Researcher: The target is a bacterial DUF1653 domain-containing protein: MQLGIYRHYKGREYLVIGIAKYEENLEDMVIYQALYDDYTLWARKREVFEEQVDIPEAGYSGPRFQFVRPFTPEDLVAHPQALWTAR

The starting antibody Fv, numbered sequentially along its heavy (HC) and light (LC) chains, is: VH: EVQLVESGGGLVKPGGSLRLSCAASGFTDGSGVMHWVRQAPGKGLEWVSSIGSSGSYTYYADSVKGRFTISRDNSGNSLFLQMNSLRVEDTAVYYCARGSVYDDDGEPATLLDNWGQGTLVTVSS VL: QSVLTQTPSASGTPGQRVTISCSGSRSNTGLSISYWFQQFPGAAPQLLIYRSDSRASGVPARFSGSKSDTSASLAISGLRSEDEAHYYCAARDSRVDKYVFGGGTKVTVL

Predicted starting complex, target first:
């Protein structure tokens, strides 16, 4: 799974910062941050995050969250609350 | 279809106790954060308490902390509010509410999208 | 404690646009006002808007939400008699999974 900016098919963007283990069952959890509003940090099961969807009423078929690109220092200007560091 | 039905309201004297129940149906298991929200007659909405999906984490408004206890029974799809040391200012319609985790598009959201019809608690001498 | 402040009433004639505002108190100015609820007399509240401008399932497009710094607005375009209700803004405090509600606005259709 690539880290960086993902776009939901409705257009909102999220920063995927990593994958964590849920200690109760060892499932992979995608850790991602909304790049809008309060920059909320979320977790979702990896298999659910990576789902393909078919949304006839929106004319969309493809991943629910589409990888766009790695996060860059320029993106910090637009998103100063993003949980990202250059390394 | 999600349905939430409250019961257990009534008339009680100050210092008394009541236990409210909320029966939930039409969703997969009883998952999700559940809430009690109250509304005094002619007044606005006031959040009272929340309980996490497992029942392990509970939160209370300062006005009720120490007097009210929220609990849930996921096997029976039920939410409860034990109210002790009741005061006149606790008089309200009490609503049971549930928040969905995802919106219809599968984006993360914190929703308060399902409400019961409420049960009236009157605290009066 | 902190309360979101709404004007207590608003009115319009059918077909008009009505706008309701909601602002945070000084102690809650850091919370995002991102929810709107509709409540008819004798009924439970129903979610209209979440995430500041997303409509809940089944909510007509004539309802729209917007937000700036410490304030939020709900607009009802093409006002209809069935829109006569109380409207509440809300913010969520994610630290303790609680909601803070505004005092409510009664919308009257003339």
């Amino acid at each position: 799974m690539q880290l960086g900016i993902y776009r939901h098919y409705k257009g909102r963007e999220y920063l995927v910062i990593g994958i964590a283990k849920y200690e109760e069952n060892l499932e992979d959890m995608v850790i991602y941050q909304a790049l809008y509003d309060d920059y909320t940090l979320w977790a979702r099961k990896r298999e659910v995050f990576e789902e393909q969807v078919d949304i006839p009423e929106a004319g969309y078929s493809g991943p629910r969250f589409q990888f766009v690109r790695p996060f860059t220092p320029e993106d910090l200007v637009a998103h100063p609350q993003a949980l990202w560091t250059a390394r | 279809e999600v349905q939430l039905v409250e019961s257990g309201g009534g008339l009680v004297k100050p210092g008394g106790s009541l236990r409210l129940s909320c029966a939930a149906s039409g969703f997969t298991d009883g998952s999700g954060v559940m809430h009690w929200v109250r509304q005094a007659p002619g007044k606005g909405l006031e959040w009272v308490s929340s309980i996490g999906s497992s029942g392990s984490y509970t939160y209370y408004a300062d006005s009720v902390k120490g007097r009210f206890t929220i609990s849930r029974d996921n096997s029976g799809n039920s939410l409860f509010l034990q109210m002790n040391s009741l005061r006149v200012e606790d008089t309200a319609v009490y609503y049971c509410a549930r928040g969905s985790v995802y919106d219809d598009d599968g984006e993360p959201a914190t929703l308060l999208d399902n409400w019961g019809q409420g049960t009236l608690v009157t605290v009066s001498s | 404690q902190s309360v979101l402040t709404q004007t207590p009433s608003a009115s319009g004639t059918p077909g008009q646009r009505v706008t309701i505002s909601c602002s945070g108190s000084r102690s809650n100015t850091g919370l995002s006002i991102s929810y709107w609820f509709q409540q008819f007399p004798g009924a439970a509240p129903q979610l209209l808007i979440y995430r500041s401008d997303s409509r809940a399932s089944g909510v007509p497009a004539r309802f729209s939400g917007s937000k700036s710094d410490t304030s939020a607005s709900l607009a009802i375009s093409g006002l209809r008699s069935e829109d006569e209700a109380h409207y509440y803004c809300a913010a969520r405090d994610s630290r303790v999974d609680k909601y803070v509600f505004g005092g409510g606005t009664k919308v009257t259709v003339l």

Modeller: All structures and binding outcomes here are computed, not measured.

Researcher: Is binding gained or reduced with HC Glu107→Arg and LC Ser32→His?

Modeller: Greatly reduced, the prediction says. HC Glu107, in CDR-H3, forms a salt bridge with target Arg12, hydrogen-bonds to Tyr14 and rests against His8, while LC Ser32 only grazes target Asp38. The variant has no reliable pose. Arginine facing arginine plausibly repels, though the edits aren't separated. The starting design remains the baseline.

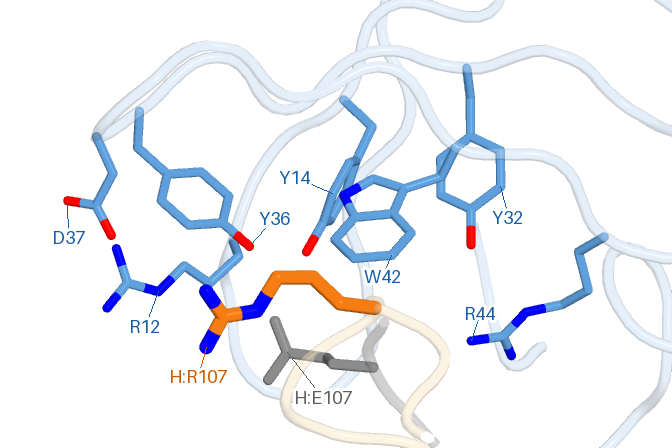
HC Glu107→Arg near target Arg12 and Tyr14, with the old side chain gray, the new one orange and target residues blue. The close-ups each come from a single predicted structure, whose polar contacts are dashed; the discussion ignores those that don't recur across predictions.

Researcher: How does HC Glu107→Ser fare on its own?

Modeller: Far worse in the prediction, with no settled pose. Serine is short and neutral, so losing the acid that reaches target Arg12 seems damaging even without added repulsion.

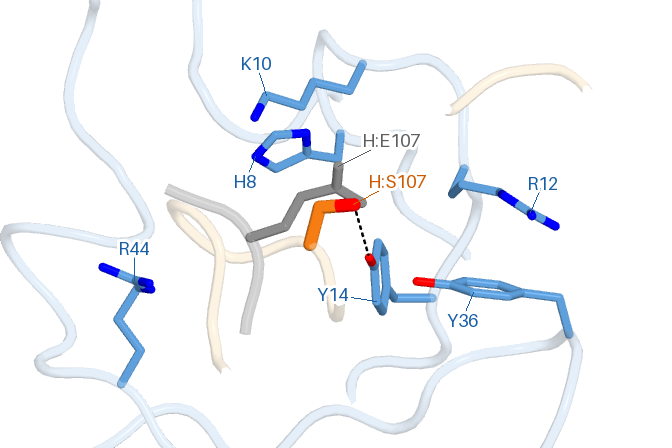
HC Glu107→Ser with target His8, Arg12 and Tyr14.

Researcher: Are LC Ser32→Ala, Arg51→Leu and Ser54→Tyr an improvement or a regression?

Modeller: A large predicted regression. In CDR-L2, LC Arg51 lies against target Tyr36 and Arg12 despite the like charge, and LC Ser54 hydrogen-bonds to that arginine. The variant can't be placed confidently, so the responsible edit is unclear.

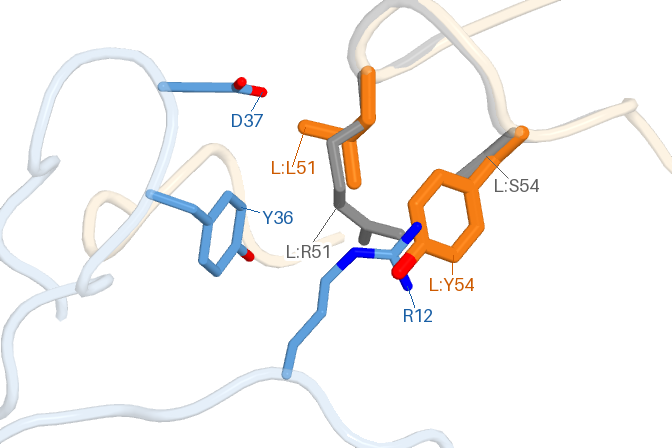
LC Arg51→Leu and Ser54→Tyr, overlaid on the earlier pose, with target Arg12 and Tyr36.

Researcher: What happens to binding with HC Gly106→Arg and LC Asp53→Glu?

Modeller: It's predicted to fall sharply, leaving no dependable pose. HC Gly106 makes a backbone hydrogen bond to target Arg44, and LC Asp53 pairs with target Arg12. Glutamate keeps that charge, so a bulky cation replacing glycine is the likelier culprit, though that's an inference.

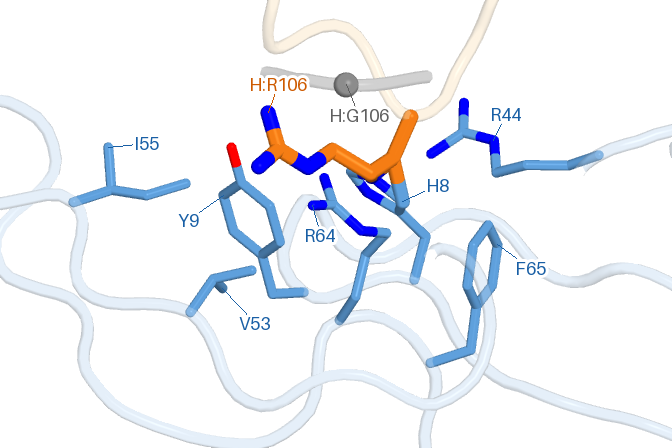
HC Gly106→Arg with target His8, Arg44 and Arg64.

Researcher: How do HC Tyr102→Glu, HC Pro108→Trp and LC Arg51→Trp compare with the baseline?

Modeller: They're predicted to fare much worse. HC Tyr102 leans on target Arg44, and HC Pro108 nestles among target Tyr14, Tyr32 and Trp42. Tryptophans may crowd both that aromatic patch and the LC Arg51 site, but no credible pose emerges to show it.

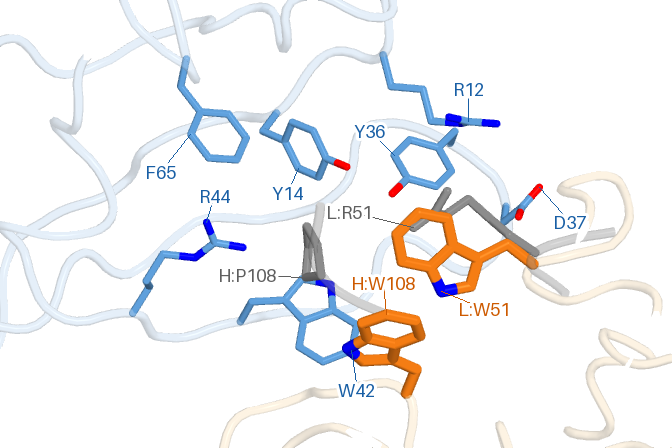
HC Pro108→Trp and LC Arg51→Trp, overlaid on the earlier pose, with target Arg12, Tyr14 and Trp42.

Researcher: Do HC Pro108→His and LC Asp53→Met improve on the baseline?

Modeller: No, they're a large computed regression, with an uncertain pose. Methionine can't keep the salt bridge to target Arg12, and histidine lacks proline's compact ring and backbone restraint. Either could matter.

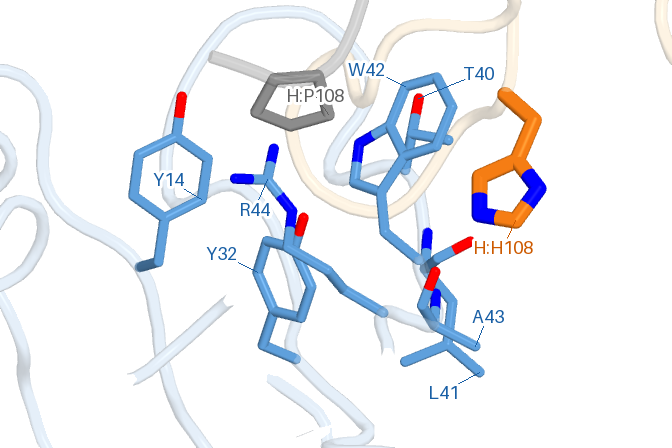
HC Pro108→His, overlaid on the earlier pose, with target Tyr14, Tyr32 and Trp42.

Researcher: Is binding gained or reduced with LC Gly30→Tyr?

Modeller: Neither; predicted binding is about unchanged. This CDR-L1 position makes no lasting target contact with either residue. LC Arg92 picks up a salt bridge to target Asp38 and a hydrogen bond to Thr40, without evident benefit. The edit isn't kept.

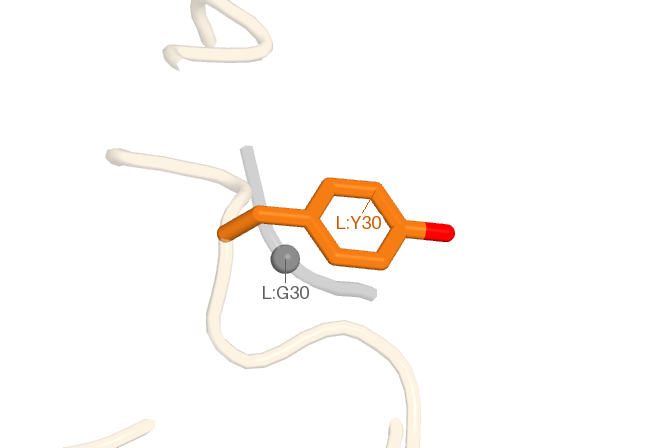
LC Gly30→Tyr, with no target residue close enough to draw.

Researcher: How do LC Ser52→Ala and Ser54→Phe fare?

Modeller: Worse, as modelled. LC Ser52 loses its faint touch on target Asp37. Phenylalanine lies against target Arg12 where serine made a hydrogen bond, and LC Arg51 no longer presses on that arginine. The ring may be a poor substitute for those contacts.

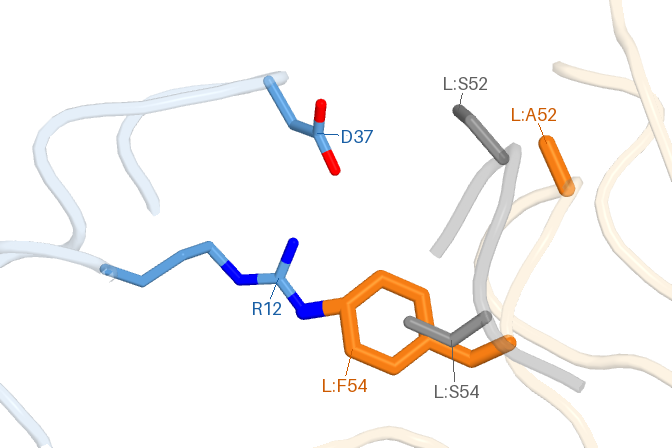
LC Ser54→Phe and Ser52→Ala with target Arg12 and Asp37.

Researcher: Are HC Asp105→Asn, HC Pro108→Thr and LC Ser54→Arg an advance or a setback?

Modeller: A predicted setback, in a different pose. HC Asp105 originally makes backbone hydrogen bonds to target His8 and Arg64 and contacts Tyr9 and Lys10; asparagine instead sits by Trp42 and Arg44. HC Thr108 moves to target His8, Lys10 and Arg12, hydrogen-bonding to Tyr14 and Tyr36. LC Arg54 pairs with target Asp37 and Asp38. These new contacts apparently don't make up for the original arrangement. The start is still the baseline.

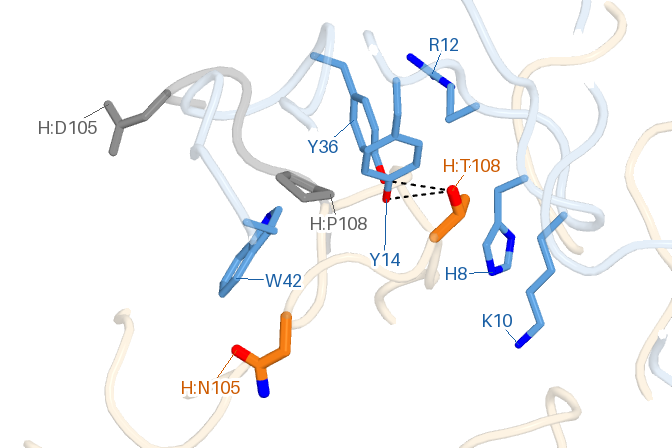
HC Pro108→Thr and Asp105→Asn, with the old binder overlaid on the new pose, near target His8, Tyr14 and Trp42.

Researcher: What do HC Gly106→Gln and Pro108→Met do to binding?

Modeller: They greatly reduce it in the model, and no clear pose remains. Glycine permits unusual backbone angles and proline restricts them, so replacing both may disturb the turn that meets target Arg44 and Trp42.

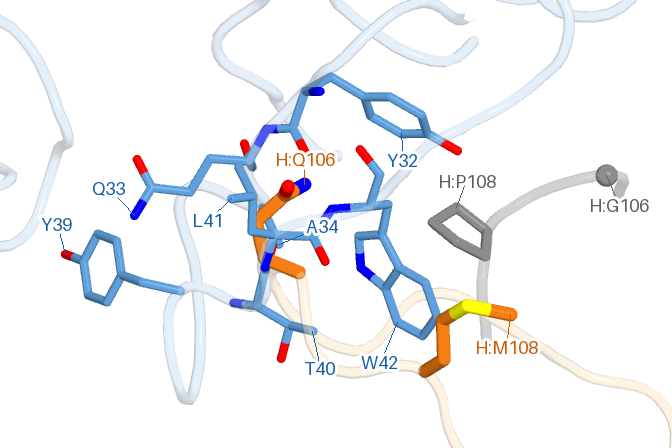
HC Gly106→Gln and Pro108→Met, overlaid on the earlier pose, with target Tyr32 and Trp42.

Researcher: How do HC Thr110→Leu and LC Tyr99→Trp fare?

Modeller: Better, by prediction, and they become the baseline. Threonine only brushes target Trp42, whereas leucine settles against it, a natural match of hydrophobic side chain and aromatic face. LC position 99 has no stable target contact either way. Leucine is the more apparent explanation, but it isn't isolated.

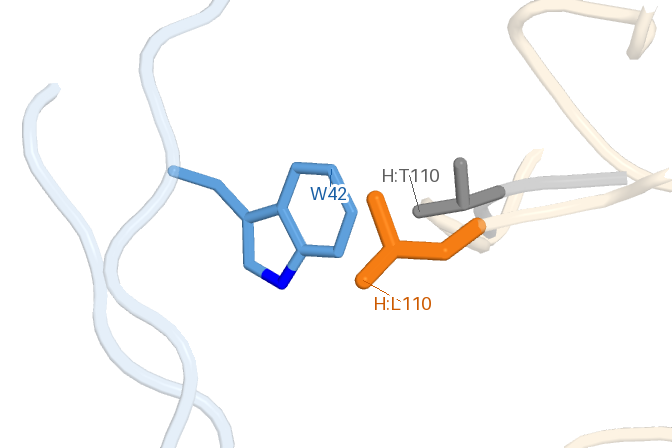
HC Thr110→Leu with target Trp42.

Researcher: Is HC Ala109→Tyr an improvement or a regression?

Modeller: A predicted improvement, and it joins the baseline. Alanine hardly reaches target Trp42. Tyrosine lies against target Tyr36 and Asp37 and hydrogen-bonds to the latter, so its ring and polar tip seem to suit this loop. HC Val101 also meets target Trp42, while HC Asp103 and Asp104 pair with target Arg44 and Lys10 respectively. HC Asp105 loses its packing against target Lys10, as does HC Pro108 against target Tyr14.

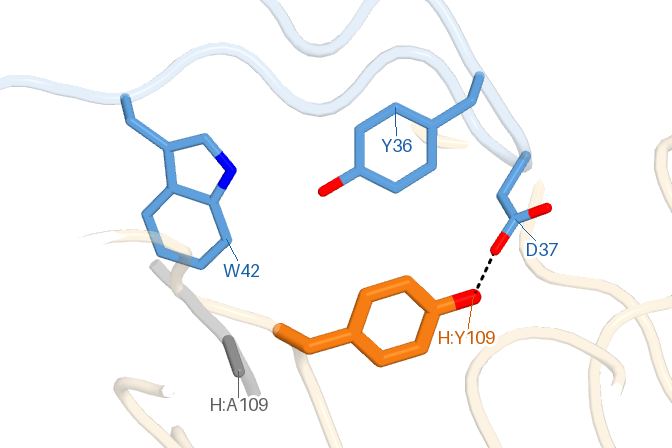
HC Ala109→Tyr with target Tyr36, Asp37 and Trp42.

Researcher: Is binding gained or reduced with HC Gly106→Gln, LC Ser52→Lys and LC Arg92→Glu?

Modeller: Predicted binding is heavily reduced, with no trustworthy pose. Beyond the glycine's bond to target Arg44, the baseline has LC Ser52 hydrogen-bonded to target Asp37 and LC Arg92 engaging target Asp38 and Thr40. Glutamate there could repel that aspartate, but the blame can't be divided.

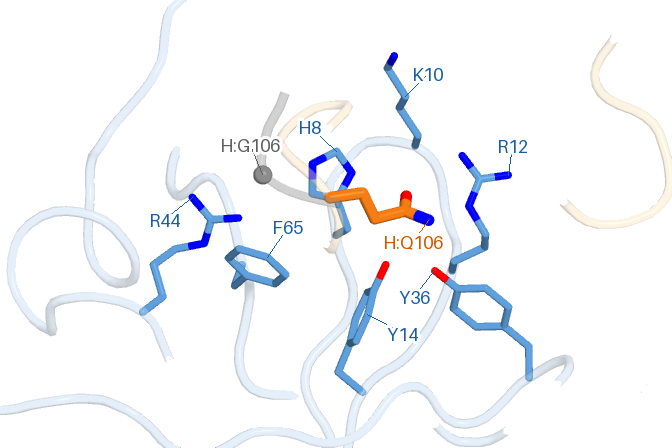
HC Gly106→Gln, overlaid on the earlier pose, with target His8 and Arg44.

Researcher: How do HC Glu107→Val and LC Ser34→Pro fare?

Modeller: Far worse in the model, and the pose is unresolved. Valine can supply neither the salt bridge to target Arg12 nor the side-chain hydrogen bonding near His8 and Tyr14. Proline might also distort CDR-L1 where LC Ser34 rests on target Asp37.

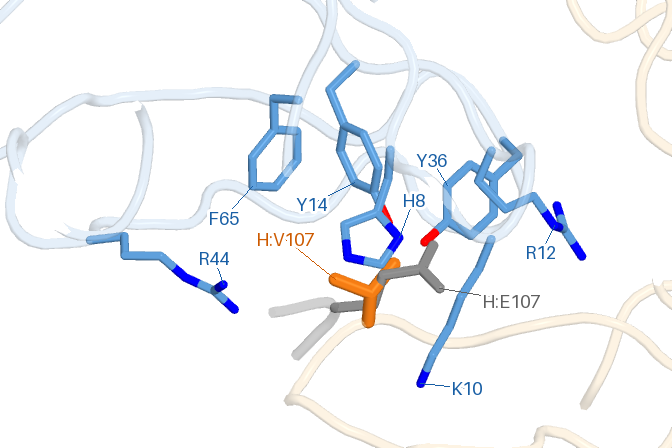
HC Glu107→Val with target His8, Arg12 and Tyr14.

Researcher: Are HC Tyr102→Ser, HC Asp103→Tyr and LC Val96→Leu an improvement or a regression?

Modeller: A computed improvement, and all three carry forward. HC position 102 and LC position 96 have no consistent target contact before or after. HC Tyr103 merely skims target Arg44, giving up aspartate's salt bridge. At target Lys10, HC Asp105 regains contact while HC Asp104 loses its pairing. Packing is also lost between HC Asp105 and target Tyr9, and between HC Glu107 and target Arg12, though their salt bridge persists. The contacts don't explain the gain.

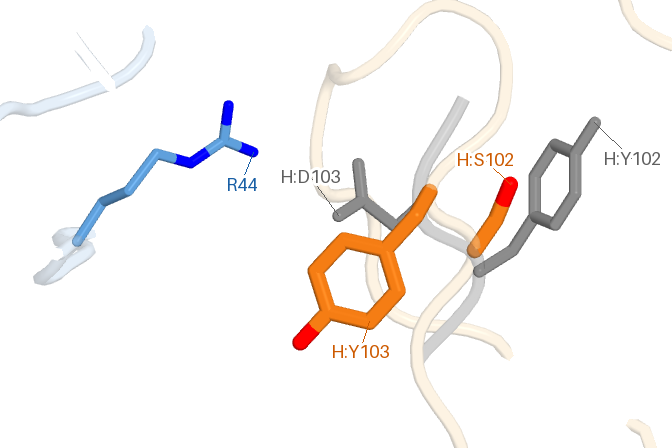
HC Asp103→Tyr and Tyr102→Ser with target Arg44.

Researcher: What does LC Arg51→Asp do to binding?

Modeller: It's predicted to reduce it severely. Although aspartate removes the like charge beside target Arg12, it makes no steady contact, losing arginine's hold on Arg12 and Tyr36. The pose shifts: backbone bonds to target His8 and Arg64 pass from HC Asp105 to Asp104, HC Tyr103 bonds to target Arg44, and HC Val101 leaves target Trp42. Arginine's particular fit seems to outweigh its charge.

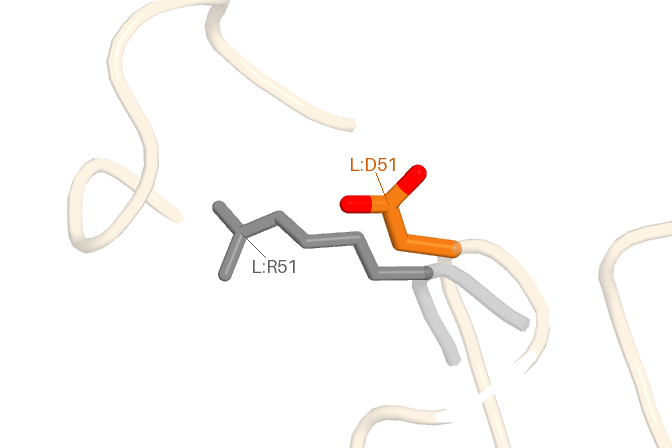
LC Arg51→Asp, with the old binder overlaid on the new pose and no target residue close enough to draw.

Researcher: How do HC Glu107→Asp and LC Tyr35→Ser compare with the baseline?

Modeller: They fare far worse in the prediction. Aspartate keeps a hydrogen bond to target Tyr14 but loses Arg12 and His8, suggesting that charge without reach is insufficient. LC position 35 loses its light touch on target Asp38, and LC Ser34 and Ser52 let go of target Asp37, so both edits may contribute.

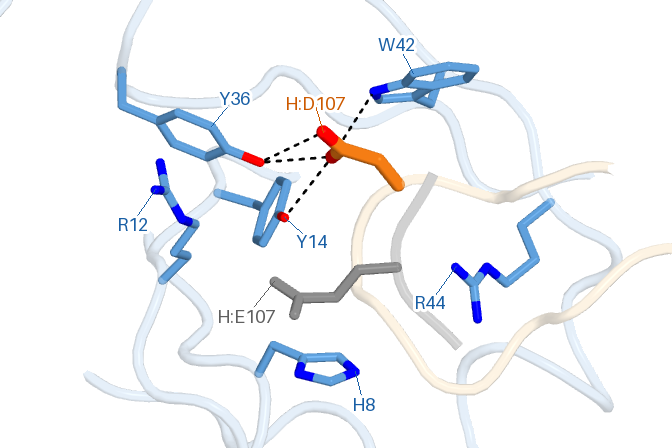
HC Glu107→Asp with target His8, Arg12 and Tyr14.

Researcher: Are HC Glu107→Gly and LC Gly30→Tyr an advance or a setback?

Modeller: A predicted setback. Glycine keeps only a backbone hydrogen bond to target Tyr14. LC Gly30 has a backbone bond to target Gln81 in this baseline, which tyrosine reduces to a glancing touch. HC Asp105 loses target His8, Lys10 and Arg64. New hydrogen bonds join HC Gly106 to target His8, LC Arg51 to target Arg12 and LC Ser32 to target Asp37, perhaps softening the loss compared with other replacements of the glutamate.

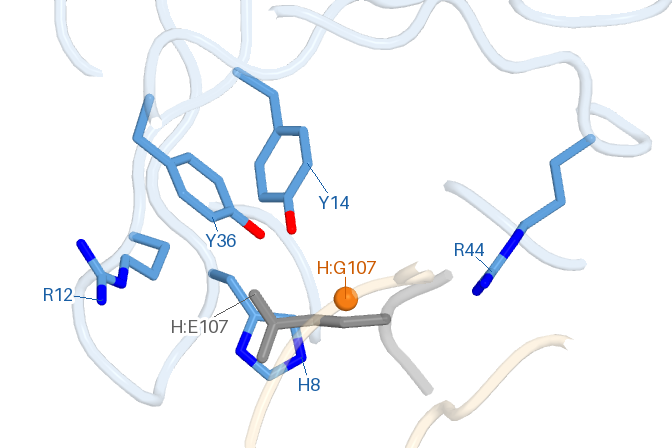
HC Glu107→Gly with target His8, Arg12 and Tyr14.

Researcher: Which design comes out best overall?

Modeller: The one carrying HC Tyr102→Ser, Asp103→Tyr, Ala109→Tyr and Thr110→Leu, with LC Val96→Leu and Tyr99→Trp. It's predicted to bind far better than the start, with a confidently modelled interface.

Its sequence is: VH: EVQLVESGGGLVKPGGSLRLSCAASGFTDGSGVMHWVRQAPGKGLEWVSSIGSSGSYTYYADSVKGRFTISRDNSGNSLFLQMNSLRVEDTAVYYCARGSVSYDDGEPYLLLDNWGQGTLVTVSS VL: QSVLTQTPSASGTPGQRVTISCSGSRSNTGLSISYWFQQFPGAAPQLLIYRSDSRASGVPARFSGSKSDTSASLAISGLRSEDEAHYYCAARDSRLDKWVFGGGTKVTVL

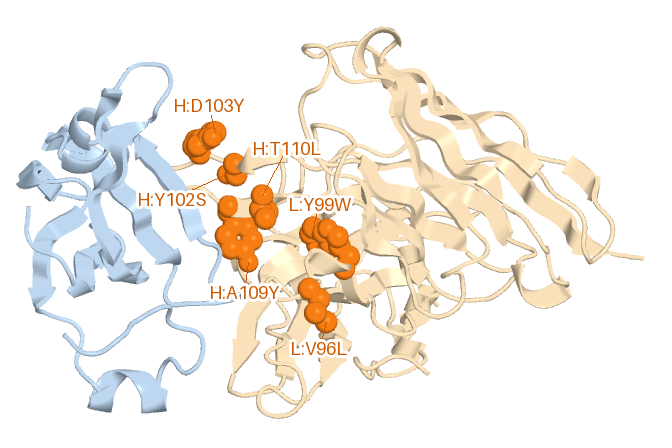
The final complex, with the target pale blue, the binder pale orange and side chains that differ from the start as orange spheres.

Researcher: What does this target want from a binder?

Modeller: The predictions favor a CDR-H3 that keeps HC Asp105, Gly106, Glu107 and Pro108. Its backbone bonds to target His8, Arg44 and Arg64, the aspartate pairs with Lys10, and the proline fits against Tyr32 and Trp42. The glutamate has the firmest support, offering both charge and reach toward target Arg12; the other three are only ever changed alongside further edits.

Beside that core, they favor tyrosine at HC 109 for target Tyr36 and Asp37, and probably hydrophobic side chains at HC 101 and 110 for target Trp42. LC Arg51 is worth keeping against target Arg12 and Tyr36. The acidic target Asp37 and Asp38 are met by LC Lys67 and Arg92 respectively, supported by small polar serines at LC 32, 34, 52 and 94.

The predictions argue against shortening, neutralizing or reversing the acid at HC 107, adding bulk at HC 106 or 108, and placing an acid at LC 51 just because a target arginine is near.